The target is acetolactate synthase II small subunit IlvM, from bacteria.

Target sequence: MIHSLKLTVQQRPEVIERVLRVTRHRGFTVTQMQMRMNDDTSLSLDMEVDSERAIELLSNQLNKLIDVTQCMVLLPLNLQQQKVHA

Starting antibody Fv, numbered sequentially along each chain (H: heavy, L: light; target residues have no prefix): VH: EVQLVESGGGLVQPGGSLRLSCAASGFTFSSYYMHWVRQAPGKGLEWVASILAKYGVTSYADSVKGRFTISADTSKNTAYLQMNSLRAEDTAVYYCARLSFHNLDYWGQGTLVTVSS VL: DIQMTQSPSSLSASVGDRVTITCRASQSIDDYLAWYQQKPGKAPKLLIYSASSLQSGVPSRFSGSRSGTDFTLTISSLQPEDFATYYCQQTLGPSGTFGQGTKVEIK

Predicted starting complex, target first:
């Protein structure tokens, strides 16, 4: 599954490395990432990740990091039946 | 860099079929949700279907379920929309678009489908 | 299904005016809302994502905000190139629903 995350993090040494290490440790592959500095000097980090694991395994851990003030997950549209294309 | 090019639109009679193509370049096609969005003349935007080719995940709007099939060929970096049992209300410009960071960040130019007797 | 109700359906304004466009979601969508601009004969262009984040290359006169299920696009000082139709879209999951659009016209 491909999931998108939006994080707001405090700009501190090694914060981006910690986010990436947690992401890898939980078994998620980063497929895209972009970062910008906000007016208040916090960082906005957009990540797309790929894994067959539940996204909560990652988002719960990222929300526990002291320098991560927000982690938003796009919820999948679970109500639609889908045919797998061959 | 990123380009999406739709093709396959045309004039078709009610009950007929068409197959639209969206040729993609400049990115890893199979790792992005690809969407079809249509716009009837003088009307707003309506999502039609989406596909994530890597996992074979598809979804459809209720208005097209059972009639339209979205598919992809990752070797050609191309998404397809097979439209069967076409109706007058399916007349629209059909856009393909890429979902990235929860946004449709790149759109093709669109291809016109006219369903008329 | 999540419905997006956009208002007004059209408005007339002059260059330099402050313009406000509203979308309301029929249920909670958190911040999963995008705003698009479309000029005649062109594909839509992304302006705002995640309710309030400005897409790269979009002028700072555009801004977005959220209050509960109500979302607002604001153009602080309308420019000649801003006359267009604007759409909101809920972006929850891989499929989404668009508002019906707001046409911004020259007064």
């Amino acid at each position: 599954m491909i999931h998108s995350l939006k994080l707001t993090v405090q700009q501190r040494p090694e914060v981006i490395e910690r986010v990436l290490r947690v992401t890898r440790h939980r078994g998620f592959t980063v497929t895209q990432m972009q970062m910008r500095m906000n007016d208040d000097t916090s960082l906005s980090l957009d990540m797309e990740v790929d894994s067959e694991r539940a996204i909560e395994l990652l988002s719960n851990q990222l929300n526990k990091l002291i320098d991560v003030t927000q982690c938003m997950v796009l919820l999948p549209l679970n109500l639609q039946q889908q045919k797998v294309h061959a | 860099e990123v380009q999406l090019v739709e093709s396959g639109g045309g004039l078709v009679q009610p009950g007929g079929s068409l197959r639209l193509s969206c040729a993609a370049s400049g990115f890893t096609f199979s790792s992005y949700y690809m969407h079809w969005v249509r716009q009837a003349p003088g009307k707003g935007l309506e999502w039609v279907a989406s596909i994530l080719a890597k996992y074979g995940v598809t979804s459809y709007a209720d208005s097209v379920k059972g009639r339209f099939t979205i598919s992809a060929d990752t070797s050609k970096n191309t998404a397809y929309l097979q439209m069967n049992s076409l109706r007058a209300e399916d007349t629209a410009v059909y856009y393909c678009a890429r979902l990235s960071f929860h946004n449709l960040d790149y759109w093709g130019q669109g291809t016109l489908v006219t369903v008329s007797s | 299904d999540i419905q997006m109700t956009q208002s007004p359906s059209s408005l007339s304004a002059s260059v330099g005016d402050r313009v406000t466009i509203t979308c309301r979601a029929s249920q909670s969508i958190d911040d999963y809302l995008a705003w698009y601009q479309q000029k005649p004969g062109k594909a839509p262009k992304l302006l705002i994502y995640s309710a309030s984040s400005l897409q790269s290359g979009v002028p700072s006169r555009f801004s977005g905000s959220r209050s509960g299920t109500d979302f607002t696009l604001t153009i602080s000082s309308l420019q000649p190139e801003d006359f267009a139709t604007y759409y909101c879209q809920q972006t929850l999951g891989p499929s989404g629903t668009f508002g019906q659009g707001t046409k911004v016209e020259i007064k």

All structures and outcomes here come from computation, not measurement.

Problem. The first variant changes V to L at position H:57, T to Q at H:58 and F to H at H:101. H:V57 grazes Q82, and H:T58 has no steady partner. H:F101 rests against Q32, M33, Q34, D46, M47 and E48, and its backbone hydrogen-bonds to E48. Which way does predicted binding move?

Solution. Downward, and no reliable pose emerges. Polar histidine may cover these target strands less well than phenylalanine, though the other substitutions could contribute.

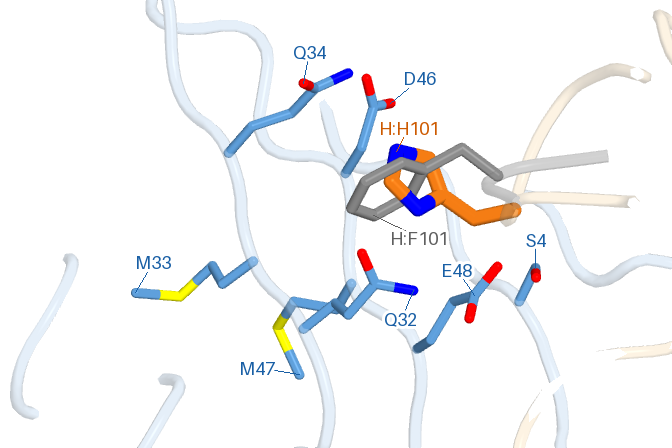
F to H at H:101 is overlaid on the earlier pose near Q32, D46 and E48, with the old side chain gray, the new one orange and target residues blue. Only one of the repeated predictions is pictured each time, with dashes for its possible hydrogen bonds; only those that persist from model to model count as bonds in the text.

Problem. In the starting design, H:H102 hydrogen-bonds to S4 and touches L74, while L:G93 skims L74 through L77. Does changing H to W at H:102 and G to F at L:93 cost any binding?

Solution. Yes, predicted binding falls, and the antibody's placement is uncertain. Both substitutions add bulk near L74, so crowding is a plausible cause.

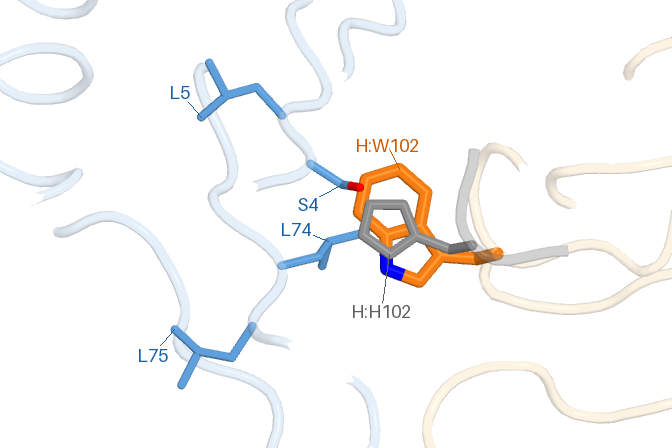
H to W at H:102 is shown with target S4, L5, L74 and L75.

Problem. H:F101 covers the strands around Q32 and E48, and H:H102 meets S4 and L74. Is binding compromised by F to G at H:101 with H to L at H:102?

Solution. Yes, it is predicted to weaken, with no dependable pose. Glycine removes a packing side chain and leucine cannot supply histidine's hydrogen bond; either could matter.

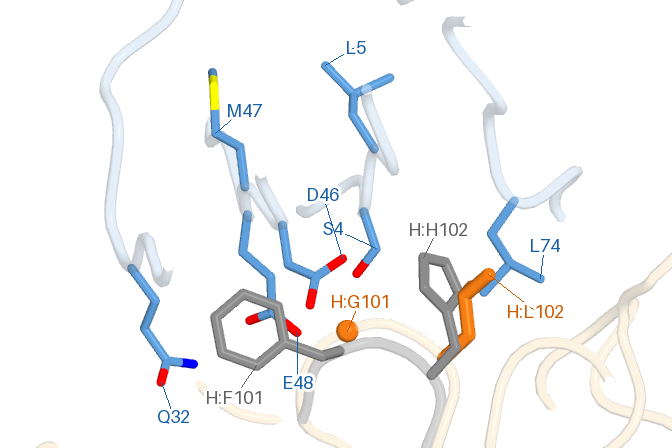
F to G at H:101 and H to L at H:102 are overlaid on the earlier pose near S4, Q32, E48 and L74.

Problem. H:G56 has no steady target contact, and L:Y32 lies against M72 and L74. Does G to M at H:56 with Y to L at L:32 undermine what the running best does well?

Solution. No, predicted binding improves, and both substitutions are carried forward. L:L32 keeps the L74 contact, while H:M56 finds no steady partner. Elsewhere, H:S59 and H:H102 gain hydrogen bonds to the backbones of N78 and L75, respectively, and H:L99 meets L77. The smaller leucine may let the antibody settle against this C-terminal loop, though its effect is not isolated.

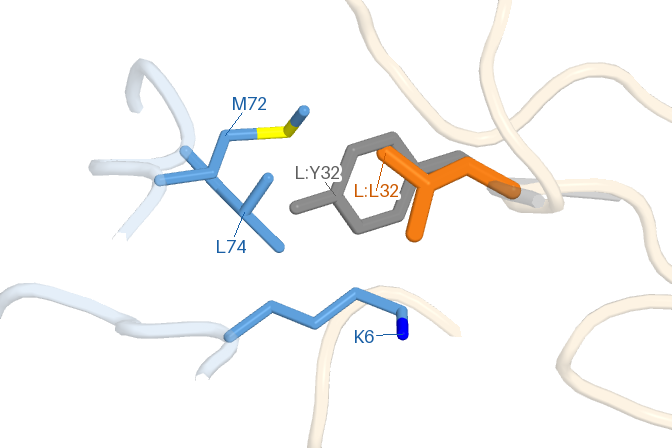
Y to L at L:32 is shown near K6, M72 and L74, with the old binder overlaid on the new pose.

Problem. Say we change Y to H at H:55 and H to D at H:102. H:Y55 hydrogen-bonds to D50 and the M1 backbone; H:H102 touches L74 and L77 and bonds to the L75 backbone. Gain, loss or no real change?

Solution. A large predicted loss, without a credible pose. Histidine may fall short of tyrosine's partners, and aspartate's charge probably sits poorly among leucines.

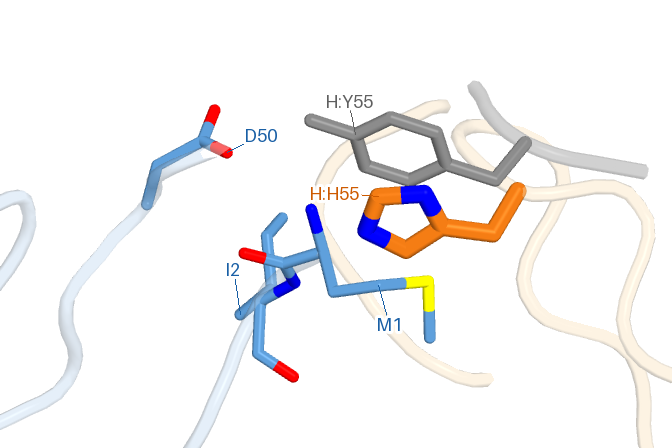
Y to H at H:55 is overlaid on the earlier pose near M1, I2 and D50.

Problem. Take Y to N at H:55, T to I at L:91 and S to G at L:95. The tyrosine engages M1 and D50, while both light-chain residues only brush L77. Is this variant worse than the running best?

Solution. Yes, it is predicted to be far worse and cannot be placed reliably. A second shorter replacement at H:55 suggests that tyrosine's reach matters, although neither comes alone.

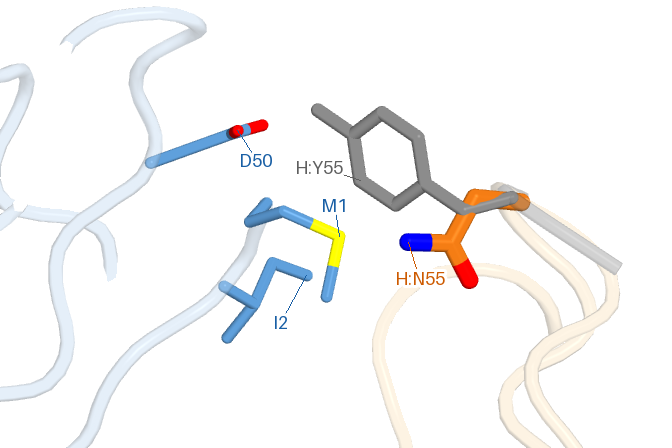
Y to N at H:55 is overlaid on the earlier pose beside M1, I2 and D50.

Problem. In CDR-H3, H:S100 hydrogen-bonds to Q32, H:F101 covers the strands, and H:H102 holds L74, L75 and L77. Which way does binding go with S to D at H:100, F to G at H:101 and H to L at H:102?

Solution. Sharply downward in the prediction, leaving the pose unresolved. Besides stripping away packing, the variant may put a repelling negative charge near D46 and E48.

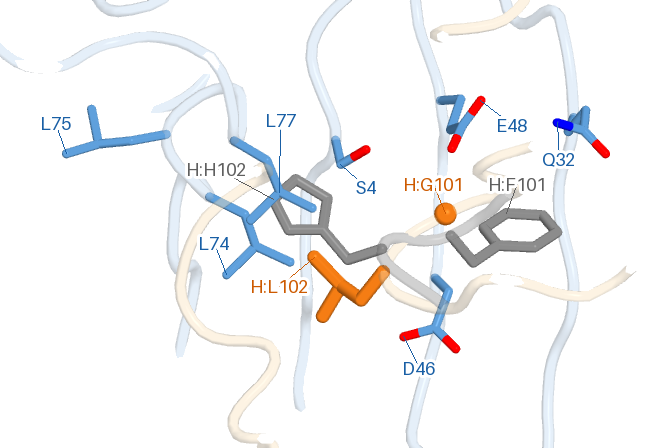
F to G at H:101 and H to L at H:102 are overlaid on the earlier pose near Q32, E48, L74 and L77.

Problem. H:Y32 leans on Q32, H:L52 grazes I2, and L:P94 skims L77 and L79. Do Y to S at H:32, L to K at H:52 and P to N at L:94 cost us anything?

Solution. Yes, much predicted binding is lost, and no convincing pose remains. Lysine may be unwelcome beside hydrophobic I2, and serine offers little packing, but these modest contacts do not identify a cause.

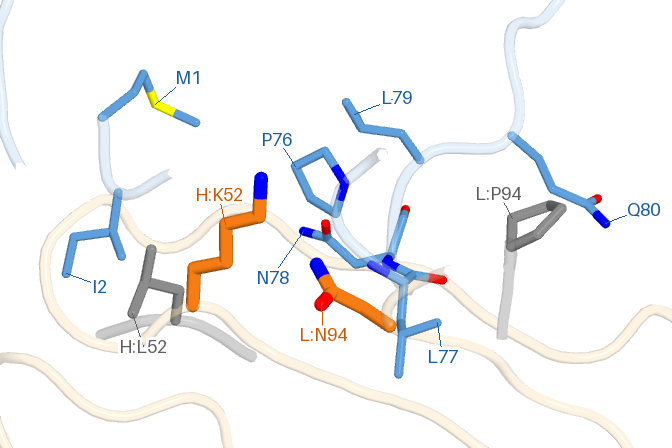
P to N at L:94 and L to K at H:52 are overlaid on the earlier pose near I2, L77 and L79.

Problem. Consider F to G at H:101 with H to S at H:102, replacing the rings that lie by E48 and L74, respectively. Does this compromise binding?

Solution. Yes, severely in the prediction, and the pose is uncertain. Two small residues probably leave both the strands and the neighbouring leucines poorly covered.

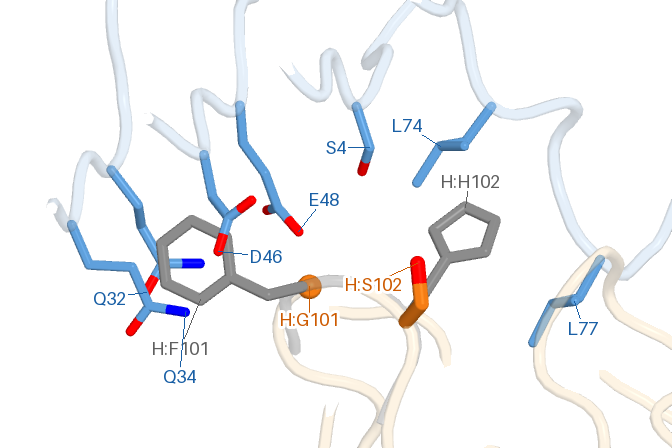
F to G at H:101 and H to S at H:102 are overlaid on the earlier pose near Q32, E48 and L74.

Problem. H:S100 hydrogen-bonds to Q32, and L:S53 to R36. Does S to P at H:100 with S to A at L:53 undermine the running best?

Solution. Yes, predicted binding drops steeply, with no trustworthy pose. Both bonding hydroxyls disappear, and proline may also distort the backbone beside H:F101.

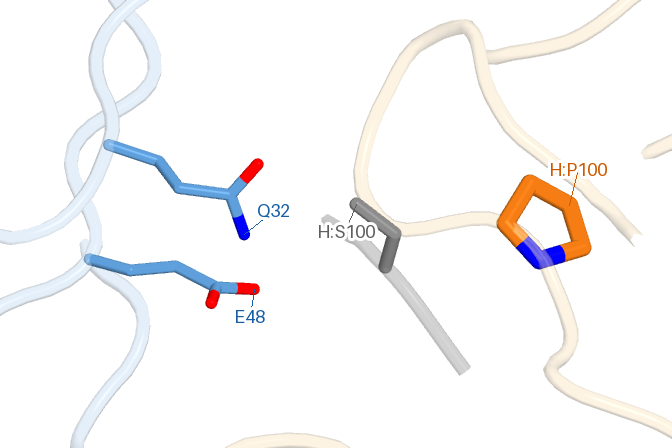
S to P at H:100 is overlaid on the earlier pose near Q32 and E48.

Problem. Say we introduce T to S at H:58, F to L at H:101 and P to Q at L:94. H:T58 lacks a steady partner, H:F101 spans Q32 to Q34 and D46 to E48, and L:P94 brushes L77 and L79. Gain, loss or no real change?

Solution. A large predicted gain, and all three substitutions join the running best. H:S58 pairs backbone to backbone with Q80 and hydrogen-bonds to Q82. H:L101 keeps the E48 bond and all the packing except at M33, while L:Q94 rests on L77. Elsewhere, H:Y33 shifts from P76 to I2, H:Y32 loosens from Q32, and H:Y55 loses its M1 hydrogen bond but gains one to Q81. Leucine apparently provides enough hydrophobic cover while CDR-H2 takes hold of the target's tail, but no single substitution can claim the gain.

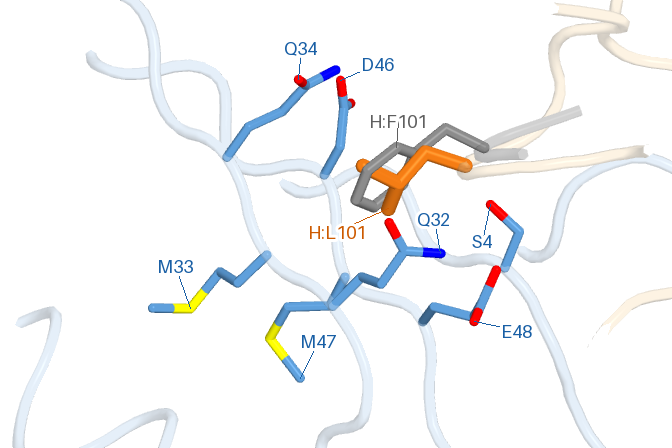
F to L at H:101 is shown with target Q32, M33, Q34, D46, M47 and E48.

Problem. Framework residue L:Y49 lies against Q34, and L:G93 skims L75 and P76. Is a variant with Y to K at L:49 and G to K at L:93 worse than the running best?

Solution. No, it is predicted to bind better, and both lysines are kept. L:K49 only grazes Q34, L:K93 still just skims L75 and P76, and H:W47 gains contact with L77. Neither lysine forms a salt bridge, and the contacts do not clearly explain the improvement.

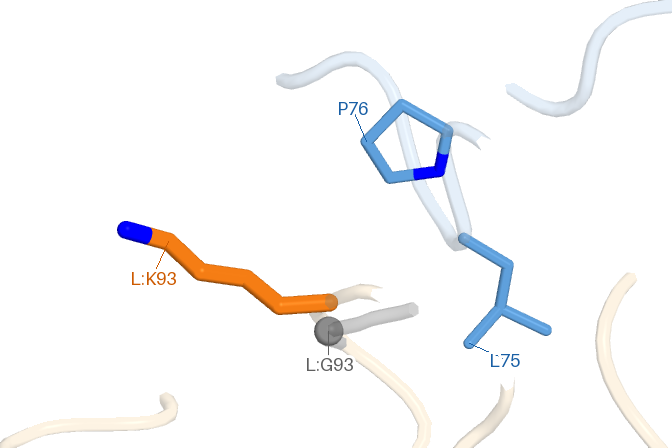
G to K at L:93 is shown with target L75 and P76.

Problem. H:L101 touches Q32, D46 and M47 and bonds to E48. L:D30 forms a salt bridge with K6, hydrogen-bonds to Q70 and touches M72, while L:K49 grazes Q34. Which way does binding move with L to G at H:101, D to G at L:30 and K to Y at L:49?

Solution. Far downward in the prediction, with no settled pose. Earlier designs accommodate L:Y49, so the packing and charge pairing removed by the glycines are likelier causes.

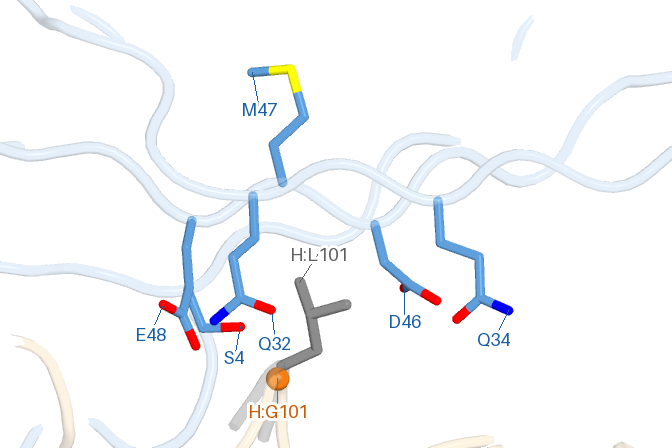
L to G at H:101 is overlaid on the earlier pose near Q32, D46, M47 and E48.

Problem. H:S31 and H:Y32 lightly touch I2 and Q32, respectively, and L:L32 sits against K6 and L74. Is there a cost to S to A at H:31, Y to W at H:32 and L to F at L:32?

Solution. Yes, a large predicted cost. H:A31 still grazes I2, H:W32 presses on Q32, and L:F32 adds M72. Despite further gains at M1 and L77, H:H102 loses D46 and L75, and L:D30 loses M72. The larger rings may win their contacts by displacing useful neighbours.

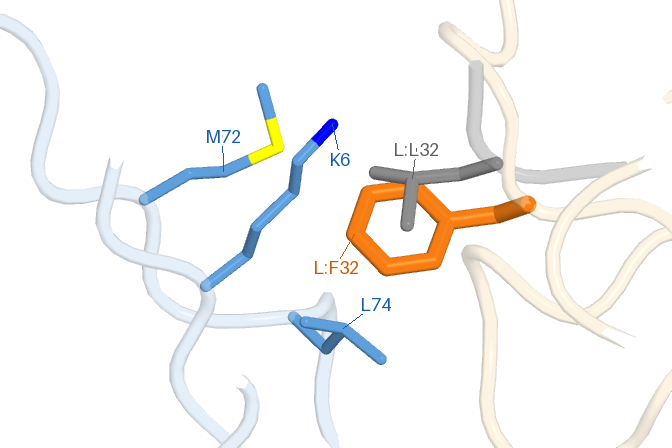
L to F at L:32 is shown with target K6, M72 and L74.

Problem. H:S59 hydrogen-bonds to the N78 backbone, and L:S95 brushes L75 and L77. Does S to T at H:59 with S to H at L:95 compromise binding?

Solution. Yes, predicted binding declines. H:T59 touches L79 instead of bonding to N78, L:H95 has no steady partner, and H:W47 loses L77. Threonine retains a hydroxyl, but its extra methyl may spoil the bond's geometry; the histidine could also contribute.

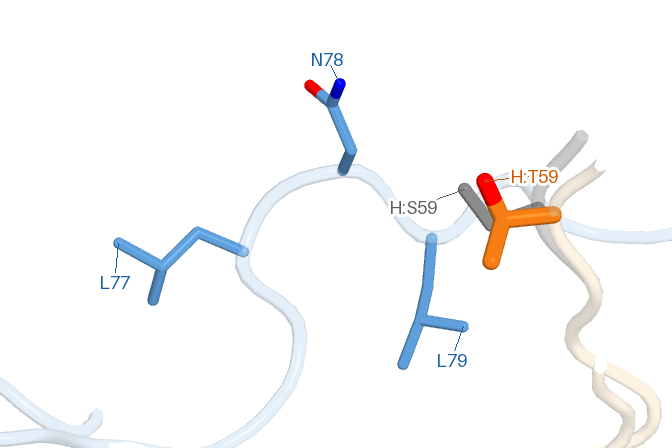
S to T at H:59 is shown with target L77, N78 and L79.

Problem. H:Y32 grazes Q32. H:Y33 hydrogen-bonds to the I2 backbone and nestles against I2, L77 and L79, while L:D30 engages K6, Q70 and M72. Do Y to S at H:32, Y to W at H:33 and D to N at L:30 undermine the running best?

Solution. Yes, predicted binding is far poorer. H:S32 has no steady contact, H:W33 keeps the I2 bond but packs only against L79, and L:N30 retains only M72. Contacts appear at S4, Q80 and Q82, but others vanish, including the bond from H:L101 to E48. The lost K6 salt bridge and altered fit at H:33 are plausible causes.

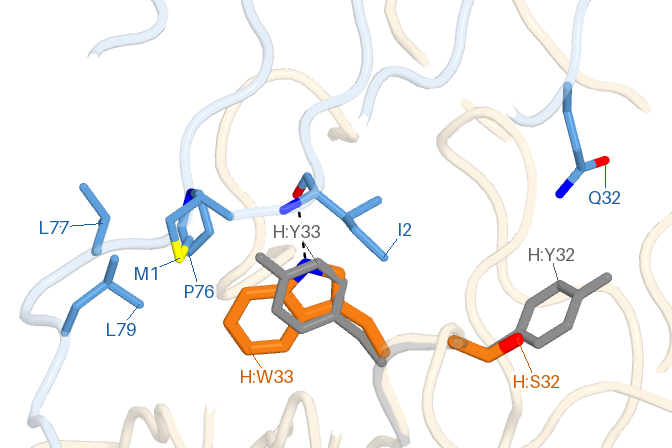
Y to W at H:33 and Y to S at H:32 are shown with target I2, Q32, L77 and L79.

The overall best carries H:M56, H:S58, H:L101, L:L32, L:K49, L:K93 and L:Q94. Its interface is confidently modelled, and it is predicted to bind far better than the start.

Final sequence: VH: EVQLVESGGGLVQPGGSLRLSCAASGFTFSSYYMHWVRQAPGKGLEWVASILAKYMVSSYADSVKGRFTISADTSKNTAYLQMNSLRAEDTAVYYCARLSLHNLDYWGQGTLVTVSS VL: DIQMTQSPSSLSASVGDRVTITCRASQSIDDLLAWYQQKPGKAPKLLIKSASSLQSGVPSRFSGSRSGTDFTLTISSLQPEDFATYYCQQTLKQSGTFGQGTKVEIK

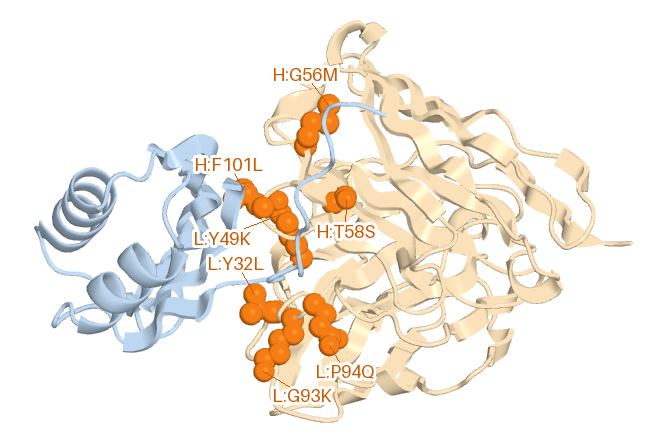
The final complex shows the target in pale blue and the binder in pale orange, with side chains that differ from the start as orange spheres.

On the target's strands, the predictions favor a small hydrogen-bonding serine at H:100 for Q32, a hydrophobic side chain such as leucine at H:101, and histidine at H:102 between D46, L74 and L75. Around the target's N-terminus they favor tyrosines at H:33 and H:55, which both pack and hydrogen-bond. Complementary charges flank this core: H:K54 pairs with D50, L:D30 with K6, and L:D31 with K6 and R36.

The favored designs also hold the C-terminal loop through its backbone, with H:S58 at Q80, H:S59 at N78 and L:L92 at L75, and place leucine rather than an aromatic ring at L:32. Because the substitutions come in groups, each preference is an inference. Within that limit, the predictions argue against glycine or histidine at H:101, replacing H:S100 or H:H102, shortening H:Y55, removing the charge at L:30, and adding bulk at H:32, H:33 or H:59.